# Substitutions in an antibody Fv against a cytochrome c domain-containing protein

The target is a cytochrome c domain-containing protein from Gammaproteobacteria.

Target sequence: MIEGIEMKKYIGLLAVASMAVMNTAQAAGNIETGRALSTQCSFCHGTYGMSSSEQFPNIAGQKESYLVTQLKKYKSGDRADVTMAAIVGPLNDQNIEDLAAYFAANSTVASYDFATETLLIPYLGIGDSMFQVELKLSSPDPLTFTVSGVQER

Starting Fv, numbered sequentially along each chain: VH: QVQLVQSGAEVKKPGSSVKVSCKASGGTISGYLISWVRQAPGQGLEWMGGIFPLAGIKNYAQKFQGRVTITADESTSTAYMELSSLRSEDTAVYYCARYNLFLLLDDPPVVWGQGTMVTVSS VL: QSVLTQPPSVSGAPGQRVTISCTGGNSYIGLGDELHWYQQLPGAAPKLLIYGNDQRASGVPDRFSGSQSGTSASLAITGLQADDEADYYCQSLDLDTRRLFFGGGTQLTVL

Computed backbone of the complex, before any changes:
């Protein structure tokens, strides 16, 4: 009896929270669409957002919300730059979110996932090639890892 | 709708220079890559260099580095290619092409000029 | 990636299918680069057929198609017509060096 009442109360709270999230959810950036749109950005900022020129900063791995905010500011003129304003001018809000998702996903920073016990190295240069390398924790003491994935980028 | 109109044919002597113009009629050049490509008689297409005026970027093929100068006048929507120290092997048709790098737009992906014959003979 | 290799010539009879290959010298063709295909009729400027590896330019019949796998790309022409007799070029753009590369061209003969 009592368990049934408490379960309905919690189910109701979860349903309200789910609807609130869905009601406030905007279309998230699509990484594949962002990649398809990225050519003109990459012409200056480099493949994957890794610039080879001192004139143009890296944008790979930048925070997604920061990229969205800055692209919108270039488009509105709140951040002044004639070149970036012209580049972002034709973009709609969904394009900006897609591009931001793509470039943010191209992180250069190694990260550790405690749940899977894996270290991800997103960009490892070997000669003229770039690799994504995944290392699985094999022992915490002594600290040791084994290679669990390698993908050329 | 957009057309690239190039300057007329030229006959030049060895050691001189030639400057070919490429005007975008019905469009602009500022946000586009303008590429210069030549074709000697009976030969293939050979990239010479390009300019992206909006960001002030210029690139030259290594073969032409030091002899080619590519410029743009955004106010007239005109790109220029100048080739110096001409030799007989520089006899070719010279093309400009406008590349739309942002293919989301409805603009054509590539537009070619009609070509400019440059003949280098003594 | 600085060299794009095409066969010097290919031939086919009317109504047949032909393919023209374009092979890069390294693995960089697929690393964000775009491949274009051009048709050049005698005495004319090049005409865009295929952009972005497999997208047909406006007004190009669907019997022209492009594909890419690894460091190799292919232009396929089905239902060959006499008017298809031309030179065909592939072209890549290297986004990091901002250089364009043309294949050596392929002469298509329709027998």
């Amino acid at each position: 009896m009592i368990e049934g009442i408490e379960m309905k109360k919690y189910i109701g709270l979860l349903a309200v929270a789910s609807m609130a999230v869905m009601n406030t959810a905007q279309a998230a950036g699509n990484i594949e669409t962002g990649r398809a749109l990225s050519t003109q950005c990459s012409f200056c900022h480099g493949t994957y957002g890794m610039s080879s020129s001192e004139q143009f900063p890296n944008i790979a791995g930048q925070k997604e919300s920061y990229l969205v905010t800055q692209l919108k500011k270039y488009k509105s003129g709140d951040r002044a730059d004639v070149t970036m304003a012209a580049i972002v001018g034709p973009l709609n809000d969904q394009n900006i979110e897609d591009l931001a998702a793509y470039f943010a996903a191209n992180s250069t920073v190694a990260s550790y996932d405690f749940a899977t016990e894996t270290l991800l190295i997103p960009y490892l240069g070997i000669g003229d090639s770039m690799f994504q390398v995944e290392l699985k924790l094999s022992s915490p003491d002594p600290l040791t890892f084994t290679v669990s994935g390698v993908q050329e980028r | 709708q957009v057309q690239l109109v190039q300057s007329g044919a030229e006959v030049k002597k060895p050691g001189s220079s030639v400057k070919v113009s490429c005007k975008a009629s019905g469009g602009t050049i500022s946000g586009y890559l303008i590429s210069w490509v030549r074709q000697a008689p009976g030969q293939g297409l050979e990239w010479m260099g390009g300019i992206f005026p909006l960001a002030g970027i210029k690139n030259y093929a290594q073969k032409f580095q030091g002899r080619v100068t590519i410029t743009a006048d955004e106010s007239t929507s005109t790109a220029y290619m100048e080739l110096s120290s001409l030799r007989s092997e520089d006899t070719a048709v010279y093309y400009c092409a406008r590349y739309n790098l942002f293919l989301l737009l409805d603009d054509p992906p590539v537009v070619w000029g009609q070509g400019t014959m440059v003949t280098v003979s003594s | 990636q600085s060299v794009l290799t095409q066969p010097p010539s290919v031939s086919g009879a009317p109504g047949q299918r032909v393919t023209i290959s374009c092979t890069g010298g390294n693995s960089y063709i697929g690393l964000g680069d775009e491949l274009h295909w051009y048709q050049q009729l005698p005495g004319a400027a090049p005409k865009l057929l295929i952009y972005g590896n497999d997208q047909r330019a406006s007004g190009v019949p669907d019997r022209f198609s492009g594909s890419q796998s690894g460091t190799s790309a292919s232009l396929a022409i089905t239902g060959l017509q006499a008017d298809d007799e031309a030179d065909y070029y592939c072209q890549s753009l290297d986004l990091d060096t901002r250089r364009l590369f043309f294949g050596g061209g392929t002469q298509l003969t329709v027998l």

All complexes described here were modelled, and the binding outcomes are predictions drawn from them, not measurements.

Trial 1. With light Leu95→Glu, predicted affinity fell, and the starting design remained the incumbent. The leucine, in CDR-L3, had rested against target Thr39 and Phe43. Glutamate hydrogen-bonded to Thr39 and touched Ser42, but it left Phe43 and the pose shifted. A new hydrogen bond also joined light Asn26 to target Glu152. These polar gains probably did not repay the loss of nonpolar contact with the aromatic ring.

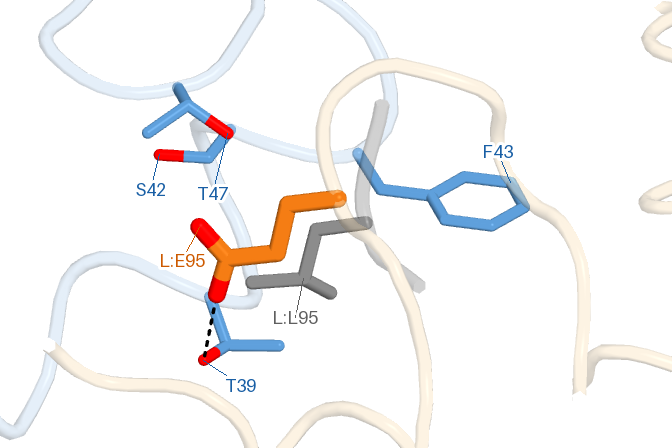
Light Leu95→Glu is shown beside target Thr39, Ser42, Phe43 and Thr47, with the old side chain gray, the new one orange and the target's residues blue. Only one of the repeated predictions is pictured each time, with dashes for its possible hydrogen bonds; the text follows the consensus of the predictions, so the two can differ.

Trial 2. Light Asp96→Thr/Arg98→Ile was predicted to bind far worse and was dropped. In the incumbent's CDR-L3, Asp96 hydrogen-bonded to target Thr47, while Arg98 lay against target Phe43 and hydrogen-bonded to the backbone of Phe43 and Cys44. Isoleucine has no side-chain donor to replace those bonds. The variant had no reliable pose, and the two substitutions could not be judged separately.

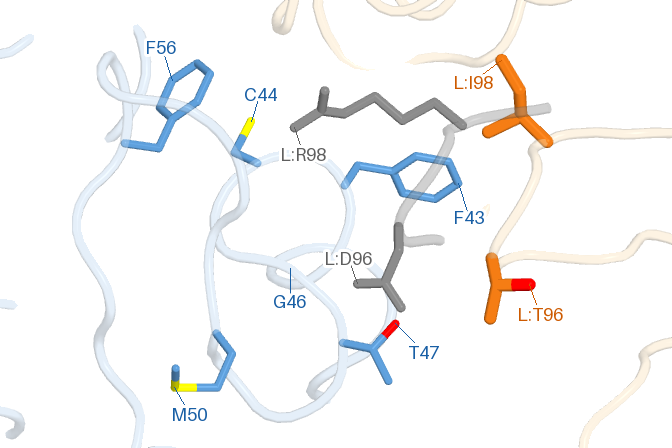
Light Asp96→Thr/Arg98→Ile is shown with target Phe43, Cys44, Thr47 and Phe56.

Trial 3. Heavy Phe52→Met/light Tyr28→Lys left predicted affinity about the same, so the incumbent stayed. In CDR-H2, methionine kept the contact that phenylalanine had made with target Phe43, suggesting that a flexible nonpolar chain could stand in for the ring. In CDR-L1, Tyr28 had leaned on target Asp128, whereas lysine found no steady partner despite its complementary charge.

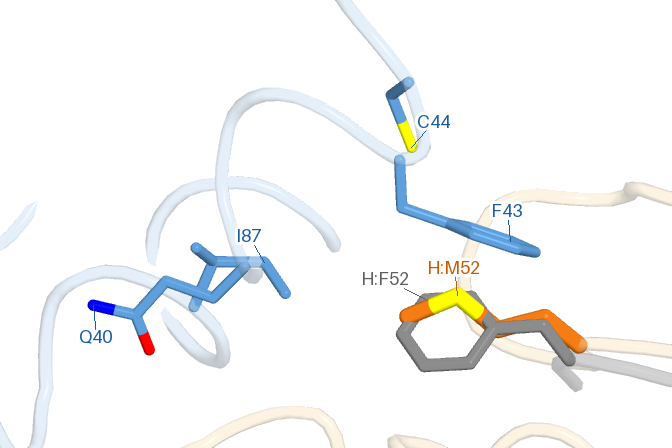
Heavy Phe52→Met is shown with target Gln40, Phe43, Cys44 and Ile87.

Trial 4. Heavy Leu54→Ile/Ala55→Pro/Leu105→Met performed on a par with the incumbent in silico and was not kept. In CDR-H2, Ile54 still touched target Thr83 and Ala86 but lost Ile87 and the backbone hydrogen bond to Thr83. Pro55 added target Cys44 and Thr83 to alanine's contact with Phe56. In CDR-H3, Met105 traded target Pro90 for Leu37 and Leu91. Light Asp96 lost its bonds to target Thr47, so gains and losses may have cancelled.

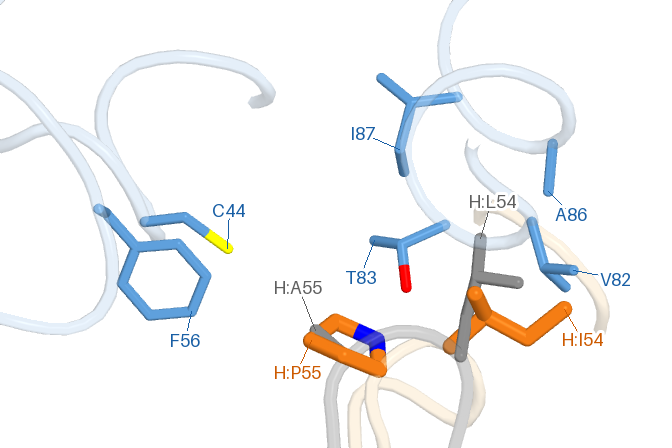
Heavy Leu54→Ile/Ala55→Pro is shown with target Cys44, Phe56, Thr83, Ala86 and Ile87.

Trial 5. Heavy Leu54→Met/Leu104→Phe/light Arg98→Leu was predicted to destabilize the complex severely and was discarded. Heavy Leu54 had fitted against target Thr83, Ala86 and Ile87, and heavy Leu104 against target Leu37. No dependable pose emerged to show where the replacements would sit. Losing the hydrogen bonds of light Arg98 was again a plausible cause, though either heavy substitution could have contributed.

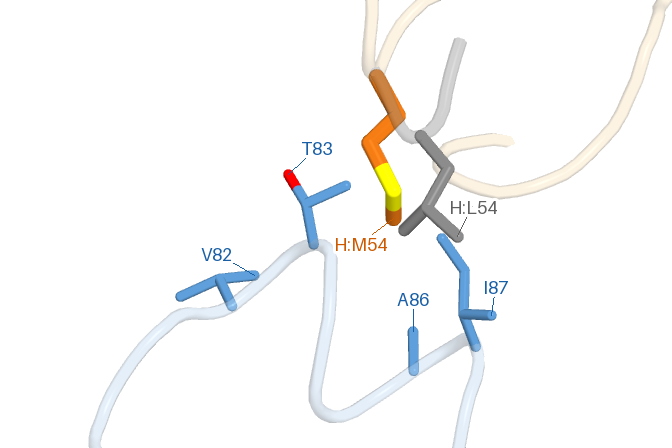
Heavy Leu54→Met is shown with target Val82, Thr83, Ala86 and Ile87.

Trial 6. After heavy Phe52→Val alone, the modelled interaction became much weaker, and the incumbent stood. Phenylalanine had met target Phe43, but the valine variant could not be placed with confidence. Since methionine had been tolerated, the likely problem was that short, branched valine lacked the reach to cover Phe43.

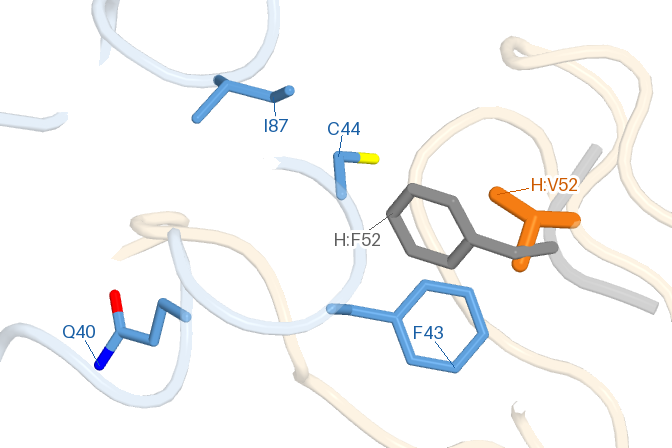
Heavy Phe52→Val is shown with target Gln40, Phe43, Cys44 and Ile87.

Trial 7. Heavy Leu33→Thr/Phe52→Trp underperformed by a wide margin in silico and was set aside. Both original residues, in CDR-H1 and CDR-H2 respectively, had pressed against target Phe43. Threonine offers less nonpolar surface, and tryptophan may have been too bulky. With no trustworthy pose, either explanation remained possible.

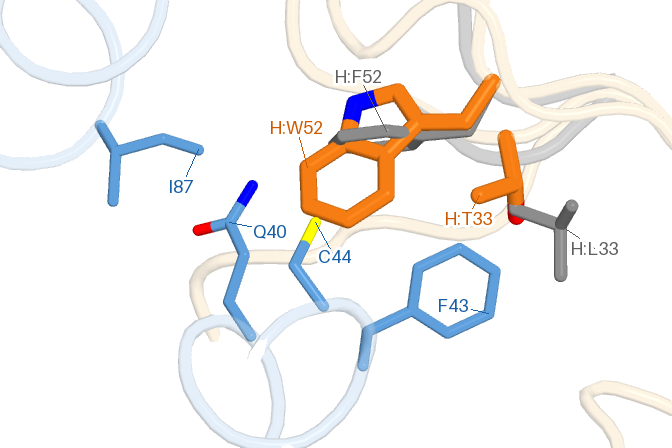
Heavy Leu33→Thr/Phe52→Trp is overlaid on the incumbent's pose, with target Gln40, Phe43, Cys44 and Ile87.

Trial 8. Predicted affinity fell sharply with heavy Leu54→Phe, which was not retained. Leucine had nestled against the target helix bearing Thr83, Ala86 and Ile87, with a backbone hydrogen bond to Thr83. The variant's pose was uncertain. Given the earlier tolerance of isoleucine, this site probably suited a compact aliphatic group better than a broad, rigid ring.

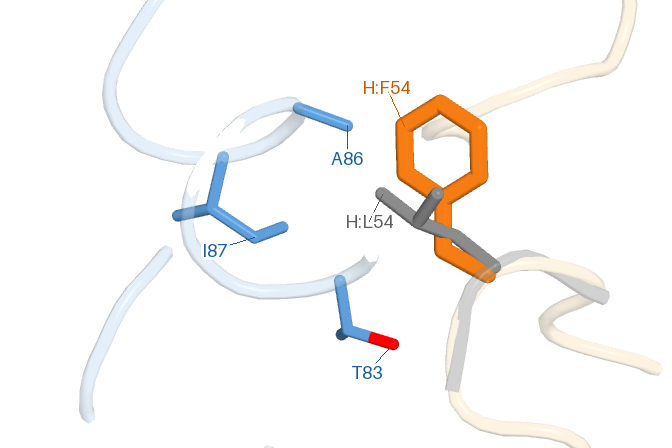
Heavy Leu54→Phe is shown with target Thr83, Ala86 and Ile87.

Trial 9. Heavy Leu54→Tyr/light Arg98→Phe was predicted to bind much worse, leaving the starting design in place. It put another ring where heavy Leu54 had met the target's Thr83 helix, and it removed the light-chain donor to the backbone of target Phe43 and Cys44. No convincing pose resulted, and either change might have been enough.

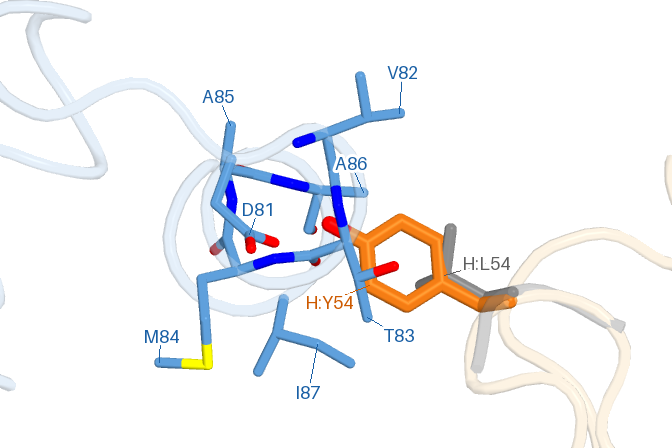
Heavy Leu54→Tyr is overlaid on the incumbent's pose, with target Val82, Thr83, Ala86 and Ile87.

Trial 10. Heavy Ala55→Pro/light Tyr28→Lys was predicted to bind better and became the incumbent. Pro55 kept target Phe56 and added Thr83, while Lys28 only grazed target Asp128. Heavy Leu54 let go of target Thr83 and Ile87, but heavy Phe52 picked up Ile87. Heavy Leu101 gained contact with target Thr39 and a backbone-to-backbone hydrogen bond with Gln40. Proline's rigid ring may have settled the loop, yet both substitutions had appeared in neutral trials, so neither could take sole credit.

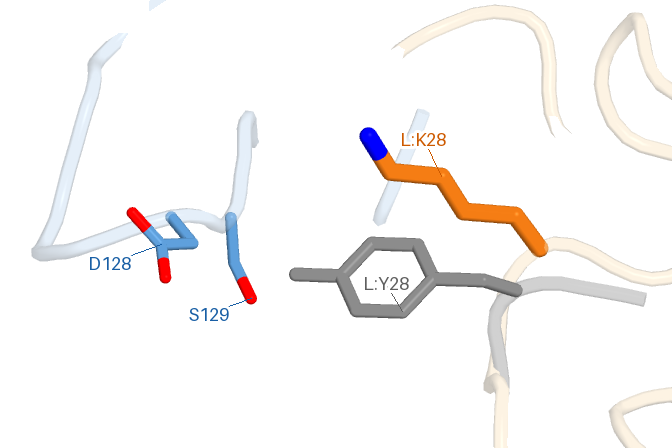
Light Tyr28→Lys is shown with target Asp128 and Ser129.

Trial 11. The modelled interaction weakened greatly with heavy Phe102→Ser/light Leu93→Phe, and both were rejected. In the incumbent, Phe102 of CDR-H3 spanned target Leu37, Gln40, Ile87 and Leu91, whereas serine merely brushed the first two. Light Leu93 had touched target Phe43, but its replacement held no consistent contact. Heavy Ile57 also left Phe43. The pair seemingly uncovered two hydrophobic patches, which a few new contacts elsewhere did not offset.

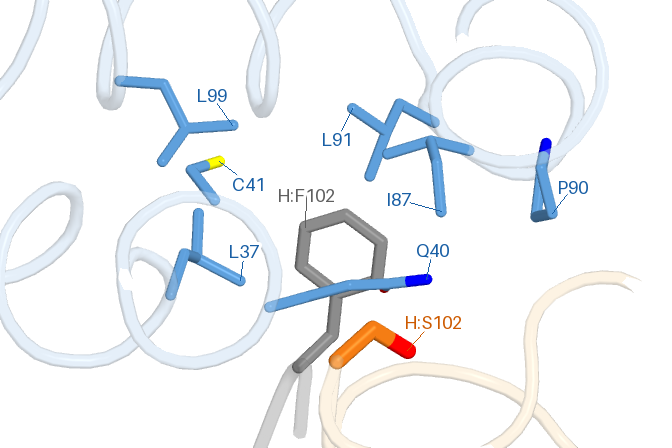
Heavy Phe102→Ser is shown with target Leu37, Gln40, Ile87, Pro90 and Leu91.

Trial 12. Heavy Phe52→Ile/light Lys28→Arg/Gly32→Arg underperformed in silico, so the incumbent was unchanged. Heavy Ile52 kept target Phe43 but lost Gln40 and Ile87. In CDR-L1, Arg28 touched target Arg153 instead of Asp128. Arg32 reached target Thr47 and Tyr48, where glycine had only skimmed Thr39, but it also brought its positive charge close to Arg153. Repulsion and the branched side chain at heavy 52 were both possible costs.

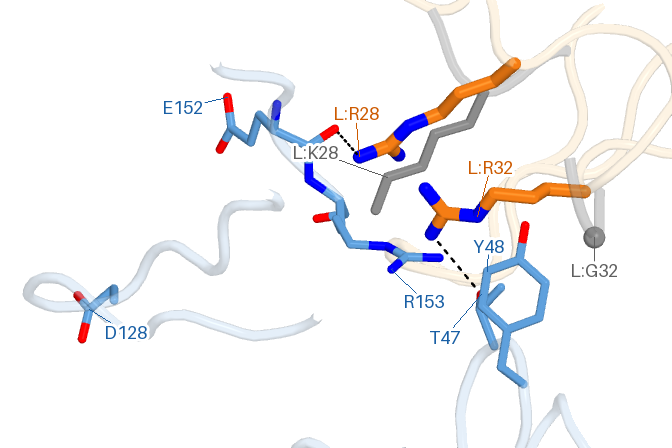
Light Lys28→Arg/Gly32→Arg is shown with target Thr47, Tyr48, Asp128 and Arg153.

Trial 13. Heavy Leu105→Arg lowered predicted affinity and was not carried forward. Leucine had lain against target Leu37, whereas arginine lay against Pro90 and formed no salt bridge. Heavy Leu101 also lost its backbone-to-backbone bond with target Gln40. A charged group appeared ill suited to this nonpolar surface and may have disturbed CDR-H3.

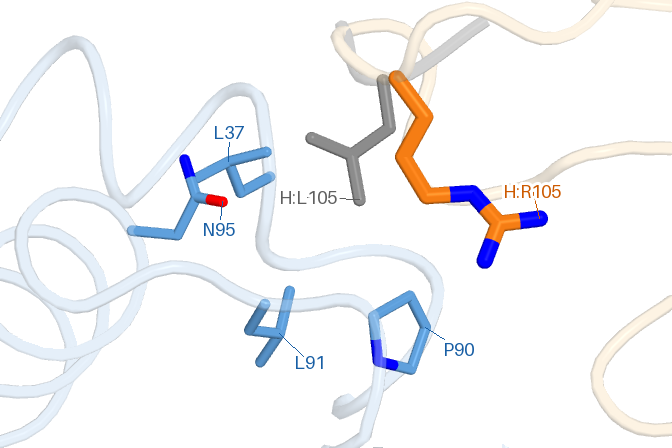
Heavy Leu105→Arg is shown with target Leu37, Pro90, Leu91 and Asn95.

Trial 14. On its own, light Arg98→Met was predicted to destabilize the complex greatly, and the incumbent held. No reliable pose was found. Methionine resembles arginine's long nonpolar stem but cannot donate hydrogen bonds to the backbone of target Phe43 and Cys44. This pointed to the guanidinium group as the important feature, consistent with the trials involving isoleucine, leucine and phenylalanine here.

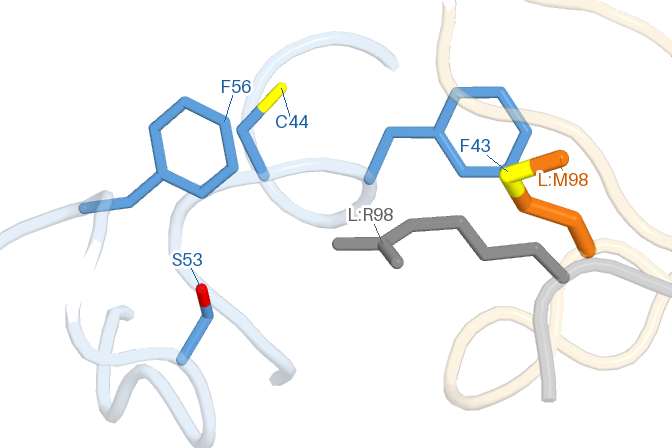
Light Arg98→Met is shown with target Phe43, Cys44, Ser53 and Phe56.

Trial 15. Predicted affinity rose with heavy Phe52→Met/Leu103→Tyr/light Glu34→Asp, and this variant became the incumbent. Heavy Met52 kept target Phe43 while giving up Gln40 and Ile87. Heavy Tyr103 rested on target Thr39, where leucine had scarcely reached Ala36. In CDR-L1, the shorter Asp34 exchanged glutamate's contact with Thr39 for a salt bridge to target Arg35. Light Asp96 also regained a hydrogen bond to target Thr47. The salt bridge was a plausible contributor, but no variant isolated it.

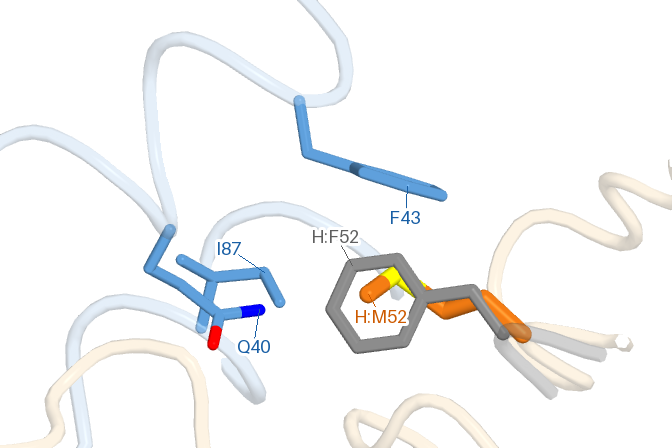
Heavy Phe52→Met is shown with target Gln40, Phe43 and Ile87.

Trial 16. Heavy Gly31→Thr outperformed the incumbent in silico and replaced it. Glycine, in CDR-H1, had offered only a backbone hydrogen bond to target Gln40. Threonine preserved that bond and added contact with target Ala86 and Ile87, probably by filling space that glycine had left empty.

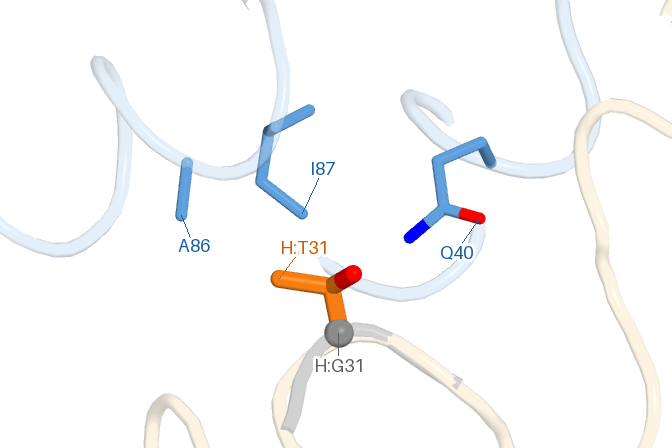
Heavy Gly31→Thr is shown with target Gln40, Ala86 and Ile87.

The best design overall was that of trial 16, carrying heavy Gly31→Thr/Phe52→Met/Ala55→Pro/Leu103→Tyr and light Tyr28→Lys/Glu34→Asp. It was predicted to bind far better than the starting Fv, with a confidently modelled interface.

Final sequence: VH: QVQLVQSGAEVKKPGSSVKVSCKASGGTISTYLISWVRQAPGQGLEWMGGIMPLPGIKNYAQKFQGRVTITADESTSTAYMELSSLRSEDTAVYYCARYNLFYLLDDPPVVWGQGTMVTVSS VL: QSVLTQPPSVSGAPGQRVTISCTGGNSKIGLGDDLHWYQQLPGAAPKLLIYGNDQRASGVPDRFSGSQSGTSASLAITGLQADDEADYYCQSLDLDTRRLFFGGGTQLTVL

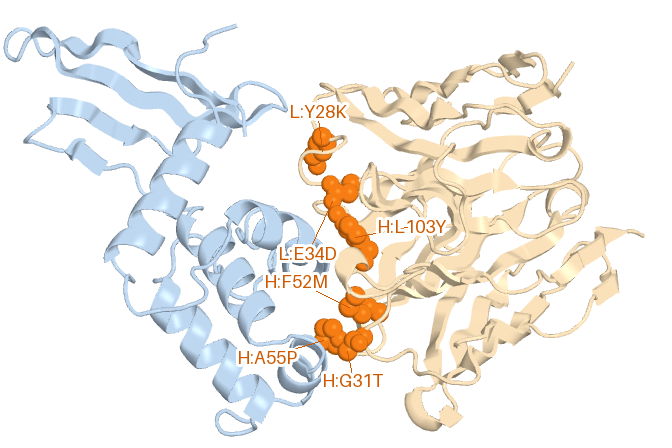
The whole final complex is shown with the target pale blue, the binder pale orange and the side chains that differ from the start as orange spheres.

For this target, the predictions favored a nonpolar enclosure around Phe43, formed by heavy Leu33, Met52, Ile57 and Leu101 with light Leu93 and Leu95. Light 98 called for arginine, which both touched that ring and hydrogen-bonded to the adjoining target backbone. Heavy 52 accepted phenylalanine or methionine. The best model placed compact side chains, heavy Thr31, Leu54 and Pro55, along the target helix from Val82 to Ile87, and large hydrophobic ones, heavy Phe102 and Leu105, over target Leu37, Ile87, Pro90 and Leu91. Polar links completed the site, from the heavy-chain backbone to target Gln40, from light Asp34 to target Arg35 and from light Asp96 to target Thr47.

Single substitutions argued against valine at heavy 52, a ring at heavy 54, arginine at heavy 105, glutamate at light 95 and the loss of light Arg98. Combined substitutions suggested, less firmly, avoiding a small residue at heavy 102 and added positive charge near target Arg153.